Biochemist: How does an antibody grip a mostly helical site where acidic and basic side chains alternate with small nonpolar patches? Burying those charges costs hydration unless the binder supplies partners. The target is a tail fiber domain-containing protein from Enterobacteriaceae.

Target: MFSGNGSATAPGSWVPNSDGRLKFDIKRIEDPLGKMVKLRGVTWQRLDSVAPGIGFIAQEVQDVFPEFVFEGGDRTLDDGTVVEKVLSPDTYGVAAALHHEAILALMDEIERLKAQVDNLLLAQ

Starting Fv: VH: QITLKESGPTLVKPTQTLTLTCSFSGFSSSLISLSLGWIRQPPGKALEWLALIDDNDDKYHTTSLKTRLTISKDTSKNQVVLTMTNMDPVDTATYYCARYLHLRSTSSTIIYIWGQGTTVTVSS VL: ELVLTQPPSVSAAPGQKVTISCSGSSSNLEDLYVSWYQQLPGTAPKLLIYDNSYRFSGIPDRFSGSKSGTSATLGITGLQTGDEADYYCGTKDSSSGDLVFGGGTELTVL

Structural biologist: All structures and outcomes here are computed, and none has been measured. H: and L: mark the antibody's heavy and light chains, each numbered sequentially; unprefixed residues are the target's. Each variant is compared with the baseline, the best design so far.

Biochemist: What does H:Ser30Ile + H:Tyr112Thr do?

Structural biologist: H:Ser30 in CDR-H1 has no stable contact, while H:Tyr112 in CDR-H3 lies against Ala115 and Asp118, hydrogen-bonding to the latter. The variant is expected to be a weaker binder. Its placement is uncertain, but threonine may be too short to reach Asp118.

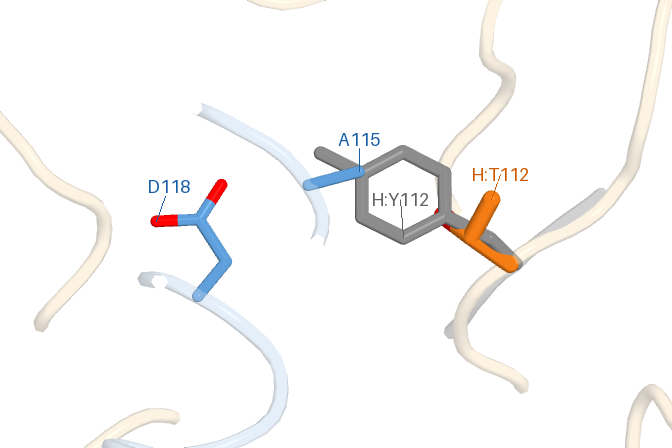
H:Tyr112Thr beside Ala115 and Asp118, with the old side chain gray, the new one orange and target residues blue. Throughout, dashed lines are the polar contacts of just the one model drawn; the text counts only contacts that most of the models share.

Biochemist: And H:Leu103His + L:Ser57His?

Structural biologist: H:Leu103 in CDR-H3 rests on Asp108 and Arg112. L:Ser57 in CDR-L2 touches Gln116 and hydrogen-bonds to Asn119 through both backbone and side chain. The calculation strongly disfavors the pair. No reliable arrangement emerges, though histidine might crowd the serine's niche.

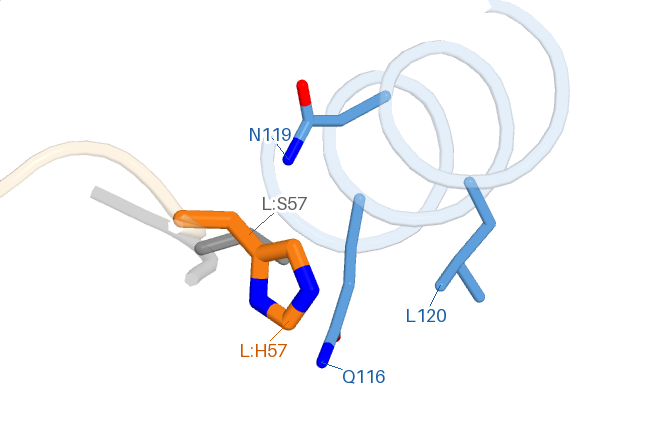
L:Ser57His with Gln116, Asn119 and Leu120.

Biochemist: What about H:Ser33Asp + L:Tyr50Trp?

Structural biologist: H:Ser33 in CDR-H1 hydrogen-bonds to Glu111, and framework residue L:Tyr50 leans on Arg112. Weaker binding is expected. The new contacts are unclear, but aspartate could repel Glu111, and tryptophan may need too much room.

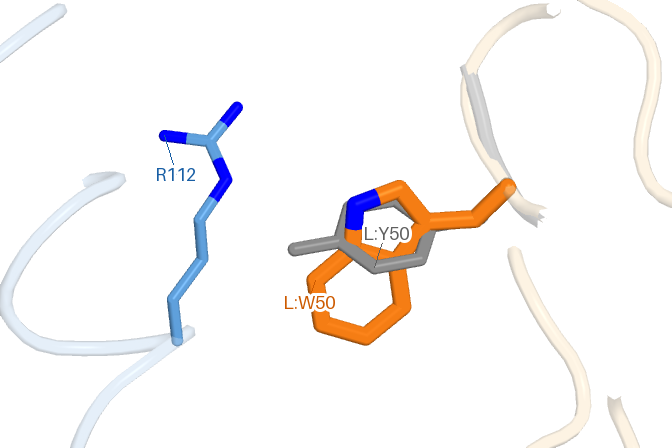
L:Tyr50Trp with Arg112.

Biochemist: How does H:Leu101Arg + H:Ile113Phe fare?

Structural biologist: Both sit in CDR-H3, H:Leu101 against Glu111 and Ala115, H:Ile113 against Asp118 and Leu122. This variant is disfavored by the calculation and cannot be placed reliably. Either larger side chain might hold the loop off the helix.

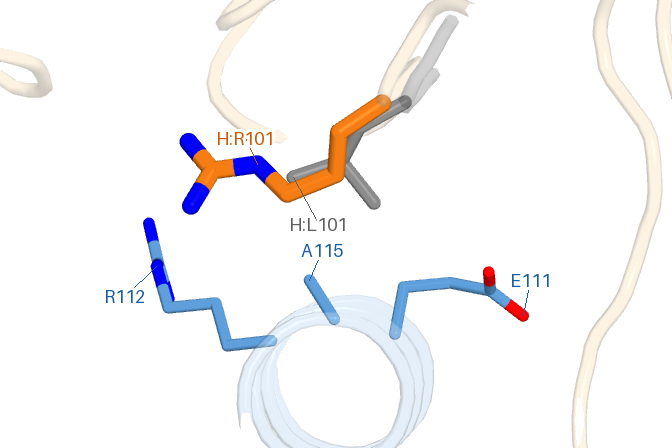
H:Leu101Arg with Glu111, Arg112 and Ala115.

Biochemist: And H:Leu103Arg + H:Ser107Gly?

Structural biologist: The leucine spans Asp108 and Arg112, while H:Ser107, further along CDR-H3, grazes Arg28. The result is expected to be a much weaker binder. Glycine could loosen the loop, but without a trustworthy structure the cause stays open.

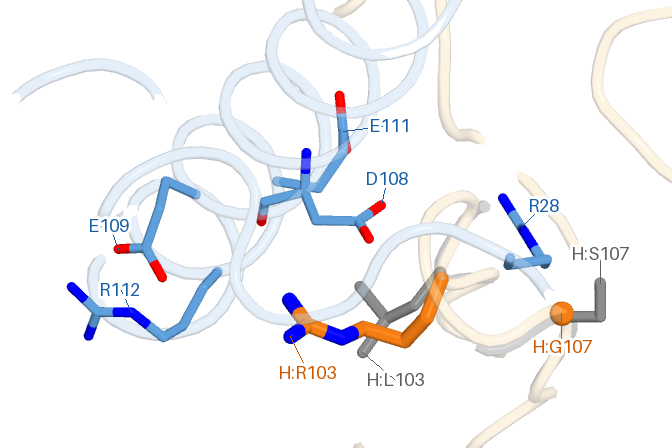
H:Leu103Arg + H:Ser107Gly with Arg28, Asp108, Glu109, Glu111 and Arg112.

Biochemist: What happens with H:Gly26Tyr + H:Leu103Tyr?

Structural biologist: H:Gly26 in CDR-H1 only brushes Leu121, and H:Leu103 again starts against Asp108 and Arg112. The calculation heavily disfavors this variant, leaving its geometry unsettled. The rings may not fit, or CDR-H1 may need glycine's backbone freedom.

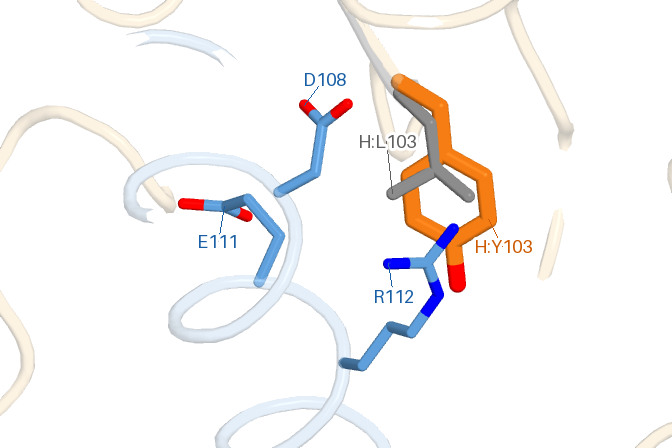
H:Leu103Tyr with Asp108, Glu111 and Arg112.

Biochemist: And H:Leu101Lys + H:Leu103Val?

Structural biologist: Together these leucines cover Asp108, Glu111, Arg112 and Ala115. Far weaker binding is expected. There are no dependable new contacts to read, but adding a charge and shortening a side chain could spoil that nonpolar cover.

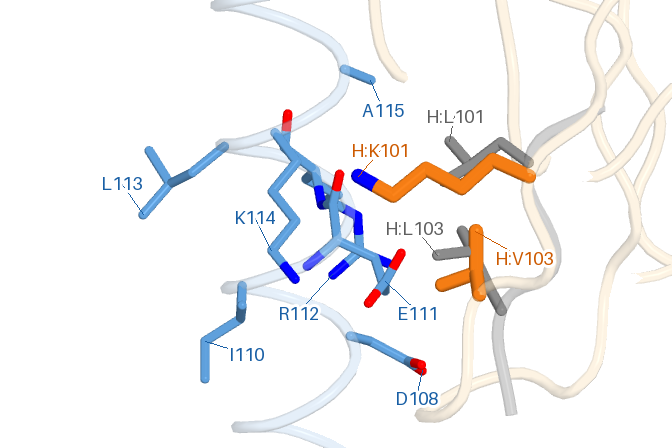
H:Leu101Lys + H:Leu103Val laid onto the baseline's pose, with target residues including Asp108, Glu111, Arg112 and Ala115.

Biochemist: What of H:Ser29Gln + H:Ile113Glu?

Structural biologist: H:Ser29 in CDR-H1 has no regular partner; H:Ile113 meets Asp118 and Leu122. The pair is strongly disfavored by the calculation. The complex is poorly defined, but a carboxylate would plausibly be unwelcome between an acid and a leucine.

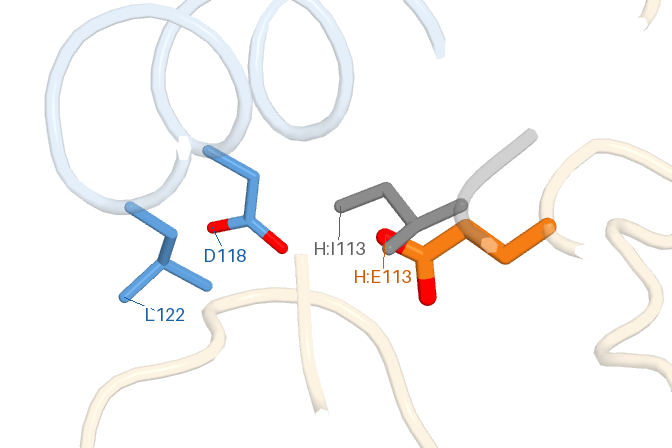
H:Ile113Glu with Asp118 and Leu122.

Biochemist: And H:Ser28Lys + H:Tyr112Met?

Structural biologist: H:Ser28 in CDR-H1 makes no lasting contact, whereas the tyrosine engages Ala115 and Asp118. This is expected to be a much weaker binder, with no clear docking position. Losing the tyrosine's ring and hydroxyl may contribute.

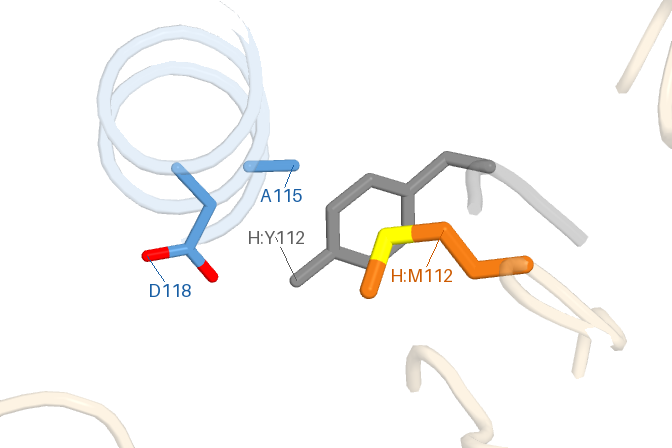
H:Tyr112Met with Ala115 and Asp118.

Biochemist: How about H:Arg104Lys + H:Tyr112Asn?

Structural biologist: H:Arg104 in CDR-H3 lies on the target's Leu104 and Met107, its backbone hydrogen-bonded to Asp108; H:Tyr112 bonds to Asp118. The calculation disfavors the variant, and its contacts are uncertain. Lysine preserves the charge, but asparagine probably lacks tyrosine's reach.

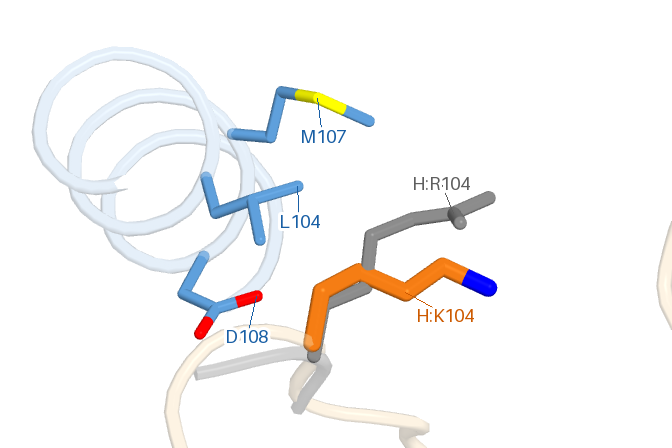
H:Arg104Lys with the target's Leu104, Met107 and Asp108.

Biochemist: And H:Ser30Gln + H:Tyr112Leu?

Structural biologist: Only the tyrosine has steady partners, Ala115 and Asp118. Binding is expected to be far weaker, and no convincing complex emerges. Nonpolar bulk alone seems not to replace tyrosine, although each of its substitutions comes with a second change.

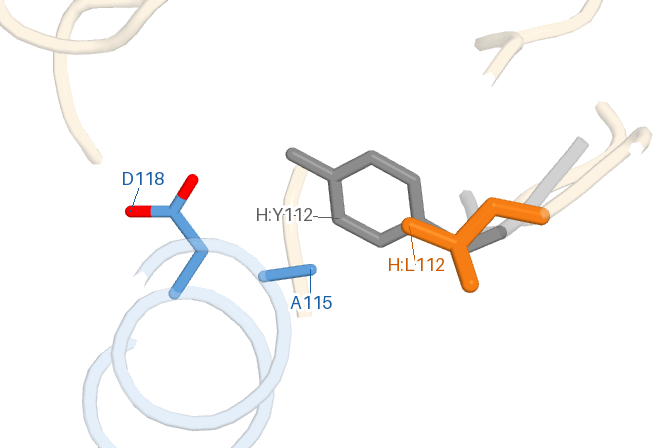
H:Tyr112Leu with Ala115 and Asp118.

Biochemist: What does H:His102Pro + H:Ser105Arg do?

Structural biologist: In CDR-H3, H:His102 skims Asp108 and Glu111, and H:Ser105 hydrogen-bonds to Asp108 through backbone and side chain. The variant is expected to be a stronger binder and becomes the baseline.

Proline settles against Glu111. Arginine keeps the backbone bond, stretches across Pro32, Leu104, Ala105 and Asp108, forms a salt bridge with Glu101 and hydrogen-bonds to the backbone of Ile29. These gains apparently outweigh its nearness to positive Arg28 and the lost contact between H:Ile113 and Asp118. Proline may also stiffen the loop, so neither substitution gets sole credit.

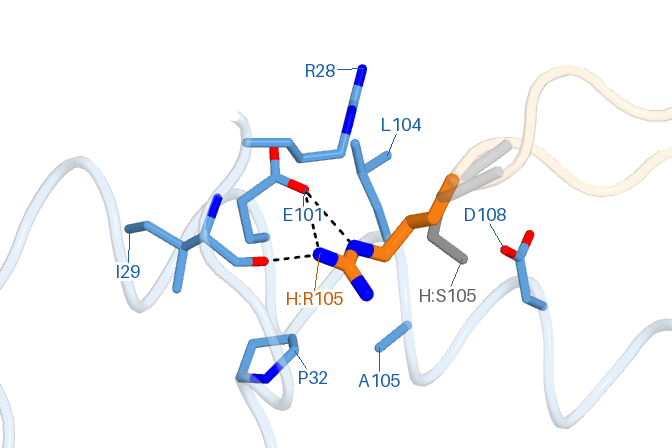
H:Ser105Arg with Arg28, Ile29, Pro32, Glu101, Leu104, Ala105 and Asp108.

Biochemist: And H:Leu103Asp + H:Arg104Val?

Structural biologist: Here H:Leu103 still touches Asp108 and Arg112, while H:Arg104 meets Met107 and bonds to Asp108 through its backbone. The calculation strongly disfavors the pair. Valine preserves those contacts and adds the target's Leu104, but aspartate sits near Asp108. Repulsion is the likely cost, despite added light-chain contacts with Gln116.

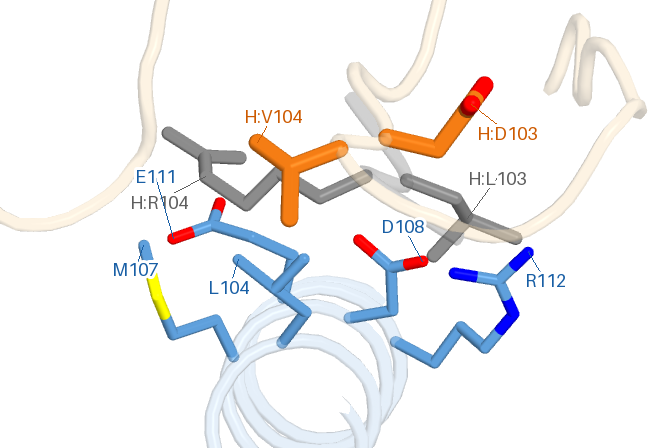
H:Leu103Asp + H:Arg104Val with Leu104, Met107, Asp108, Glu111 and Arg112.

Biochemist: What about H:Ser28Gly + L:Tyr54Arg?

Structural biologist: H:Ser28 now grazes Val117, Asp118 and Leu121, and L:Tyr54 in CDR-L2 brushes Arg112. A weaker binder is expected. Glycine has no stable contact, the new arginine approaches Arg112, and H:Asp55 ends up near Glu111. Both like-charge pairings may hurt.

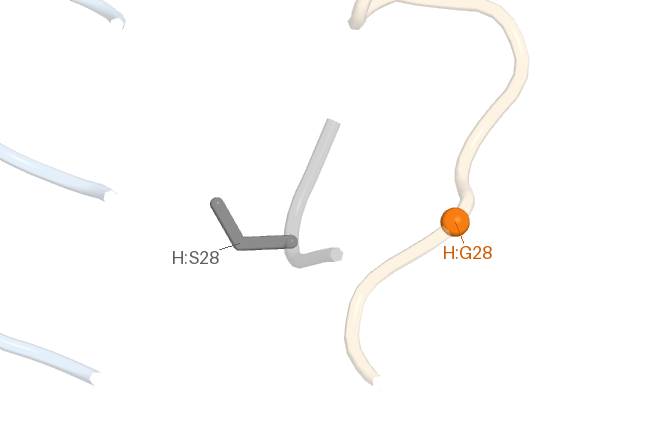
H:Ser28Gly, with the old binder laid onto the new pose and no target residue near enough to draw.

Biochemist: And H:Leu103Arg + L:Tyr54Glu?

Structural biologist: The leucine contacts Asp108 and Arg112, which the tyrosine just reaches. Predicted binding is about the same, so the baseline stays. Arginine lies against Asp108 and hydrogen-bonds to its backbone, while glutamate finds no partner. Arg112 loses its contact with L:Tyr50 and its salt bridge with L:Asp51, so gains and losses may cancel. The earlier setback with H:Leu103Arg thus seems to depend on context.

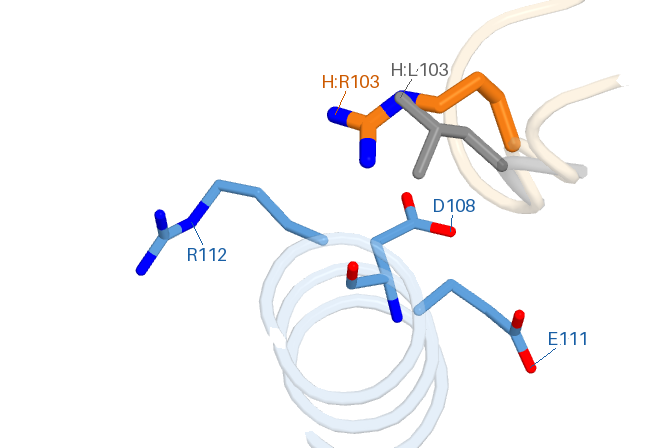
H:Leu103Arg with Asp108, Glu111 and Arg112.

Biochemist: How does H:Leu34Gly + H:Arg104Tyr fare?

Structural biologist: H:Leu34 in CDR-H1 has no persistent contact; H:Arg104 has Met107 and its backbone bond to Asp108. This variant is favored by the calculation and becomes the baseline. Tyrosine retains both and also rests against Asp108, while glycine stays unengaged. H:Leu101 regains Ala115, and Arg112 trades its L:Asp51 salt bridge for a hydrogen bond with L:Tyr50. The ring may cover the helix better, though glycine could help indirectly.

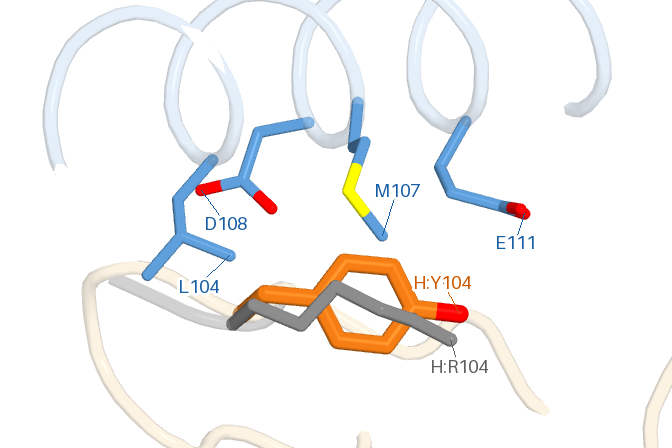
H:Arg104Tyr with the target's Leu104, Met107, Asp108 and Glu111.

Biochemist: And H:Tyr104Phe + L:Tyr54Glu?

Structural biologist: H:Tyr104 covers Met107 and Asp108, and L:Tyr54 now leans on Arg112. The calculation shows no clear preference, and the baseline stands. Phenylalanine makes the same contacts, suggesting the hydroxyl is dispensable. Glutamate lets go of Arg112, perhaps offset by H:Ile113 meeting Asp118 and L:Phe56 meeting Ala115.

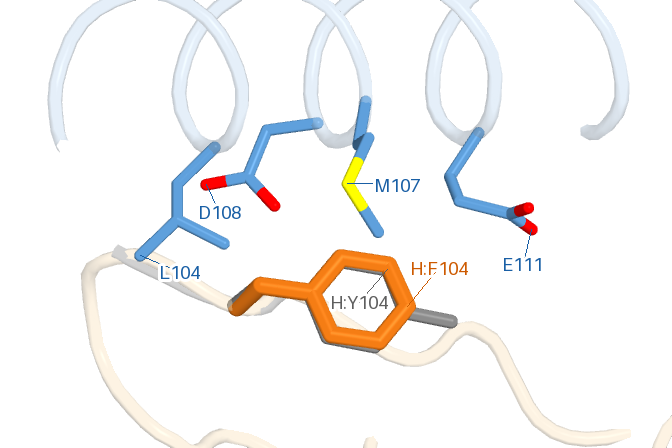
H:Tyr104Phe with the target's Leu104, Met107, Asp108 and Glu111.

Biochemist: Which design is best overall?

Structural biologist: The one carrying H:Leu34Gly + H:His102Pro + H:Arg104Tyr + H:Ser105Arg. It is expected to be a much stronger binder than the start, though confidence in its modelled interface is only moderate.

Final Fv: VH: QITLKESGPTLVKPTQTLTLTCSFSGFSSSLISGSLGWIRQPPGKALEWLALIDDNDDKYHTTSLKTRLTISKDTSKNQVVLTMTNMDPVDTATYYCARYLPLYRTSSTIIYIWGQGTTVTVSS VL: ELVLTQPPSVSAAPGQKVTISCSGSSSNLEDLYVSWYQQLPGTAPKLLIYDNSYRFSGIPDRFSGSKSGTSATLGITGLQTGDEADYYCGTKDSSSGDLVFGGGTELTVL

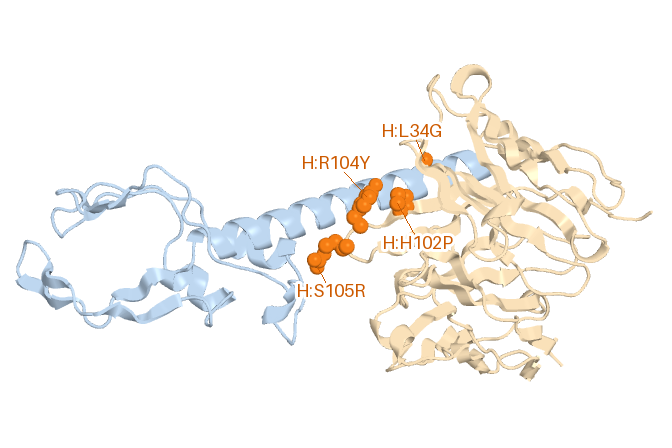
The final complex, with the target pale blue, the binder pale orange and side chains that differ from the start as orange spheres.

Biochemist: So what does this target want from a binder?

Structural biologist: The predictions favor a CDR-H3 that covers the helix with nonpolar surface and supplies well-placed polar partners. That means leucine at H:101, proline at H:102, an aromatic ring at H:104 over Met107, and arginine at H:105 reaching Glu101, with both H:104 and H:105 bonding to Asp108 through their backbones. Leucine suits H:103, though arginine is tolerated in one setting.

Further along, the favored design keeps H:Tyr112 and H:Arg99 paired with Asp118, H:Ile2 and H:Ile113 against Leu122, and small, polar L:Ser57 bonded to Asn119. The calculation disfavors variants that replace H:Tyr112, make H:101 basic, or put acids at H:33, H:103 or H:113 or arginine at L:54, all beside like charges. Because the substitutions come in pairs, each single-position preference remains an inference.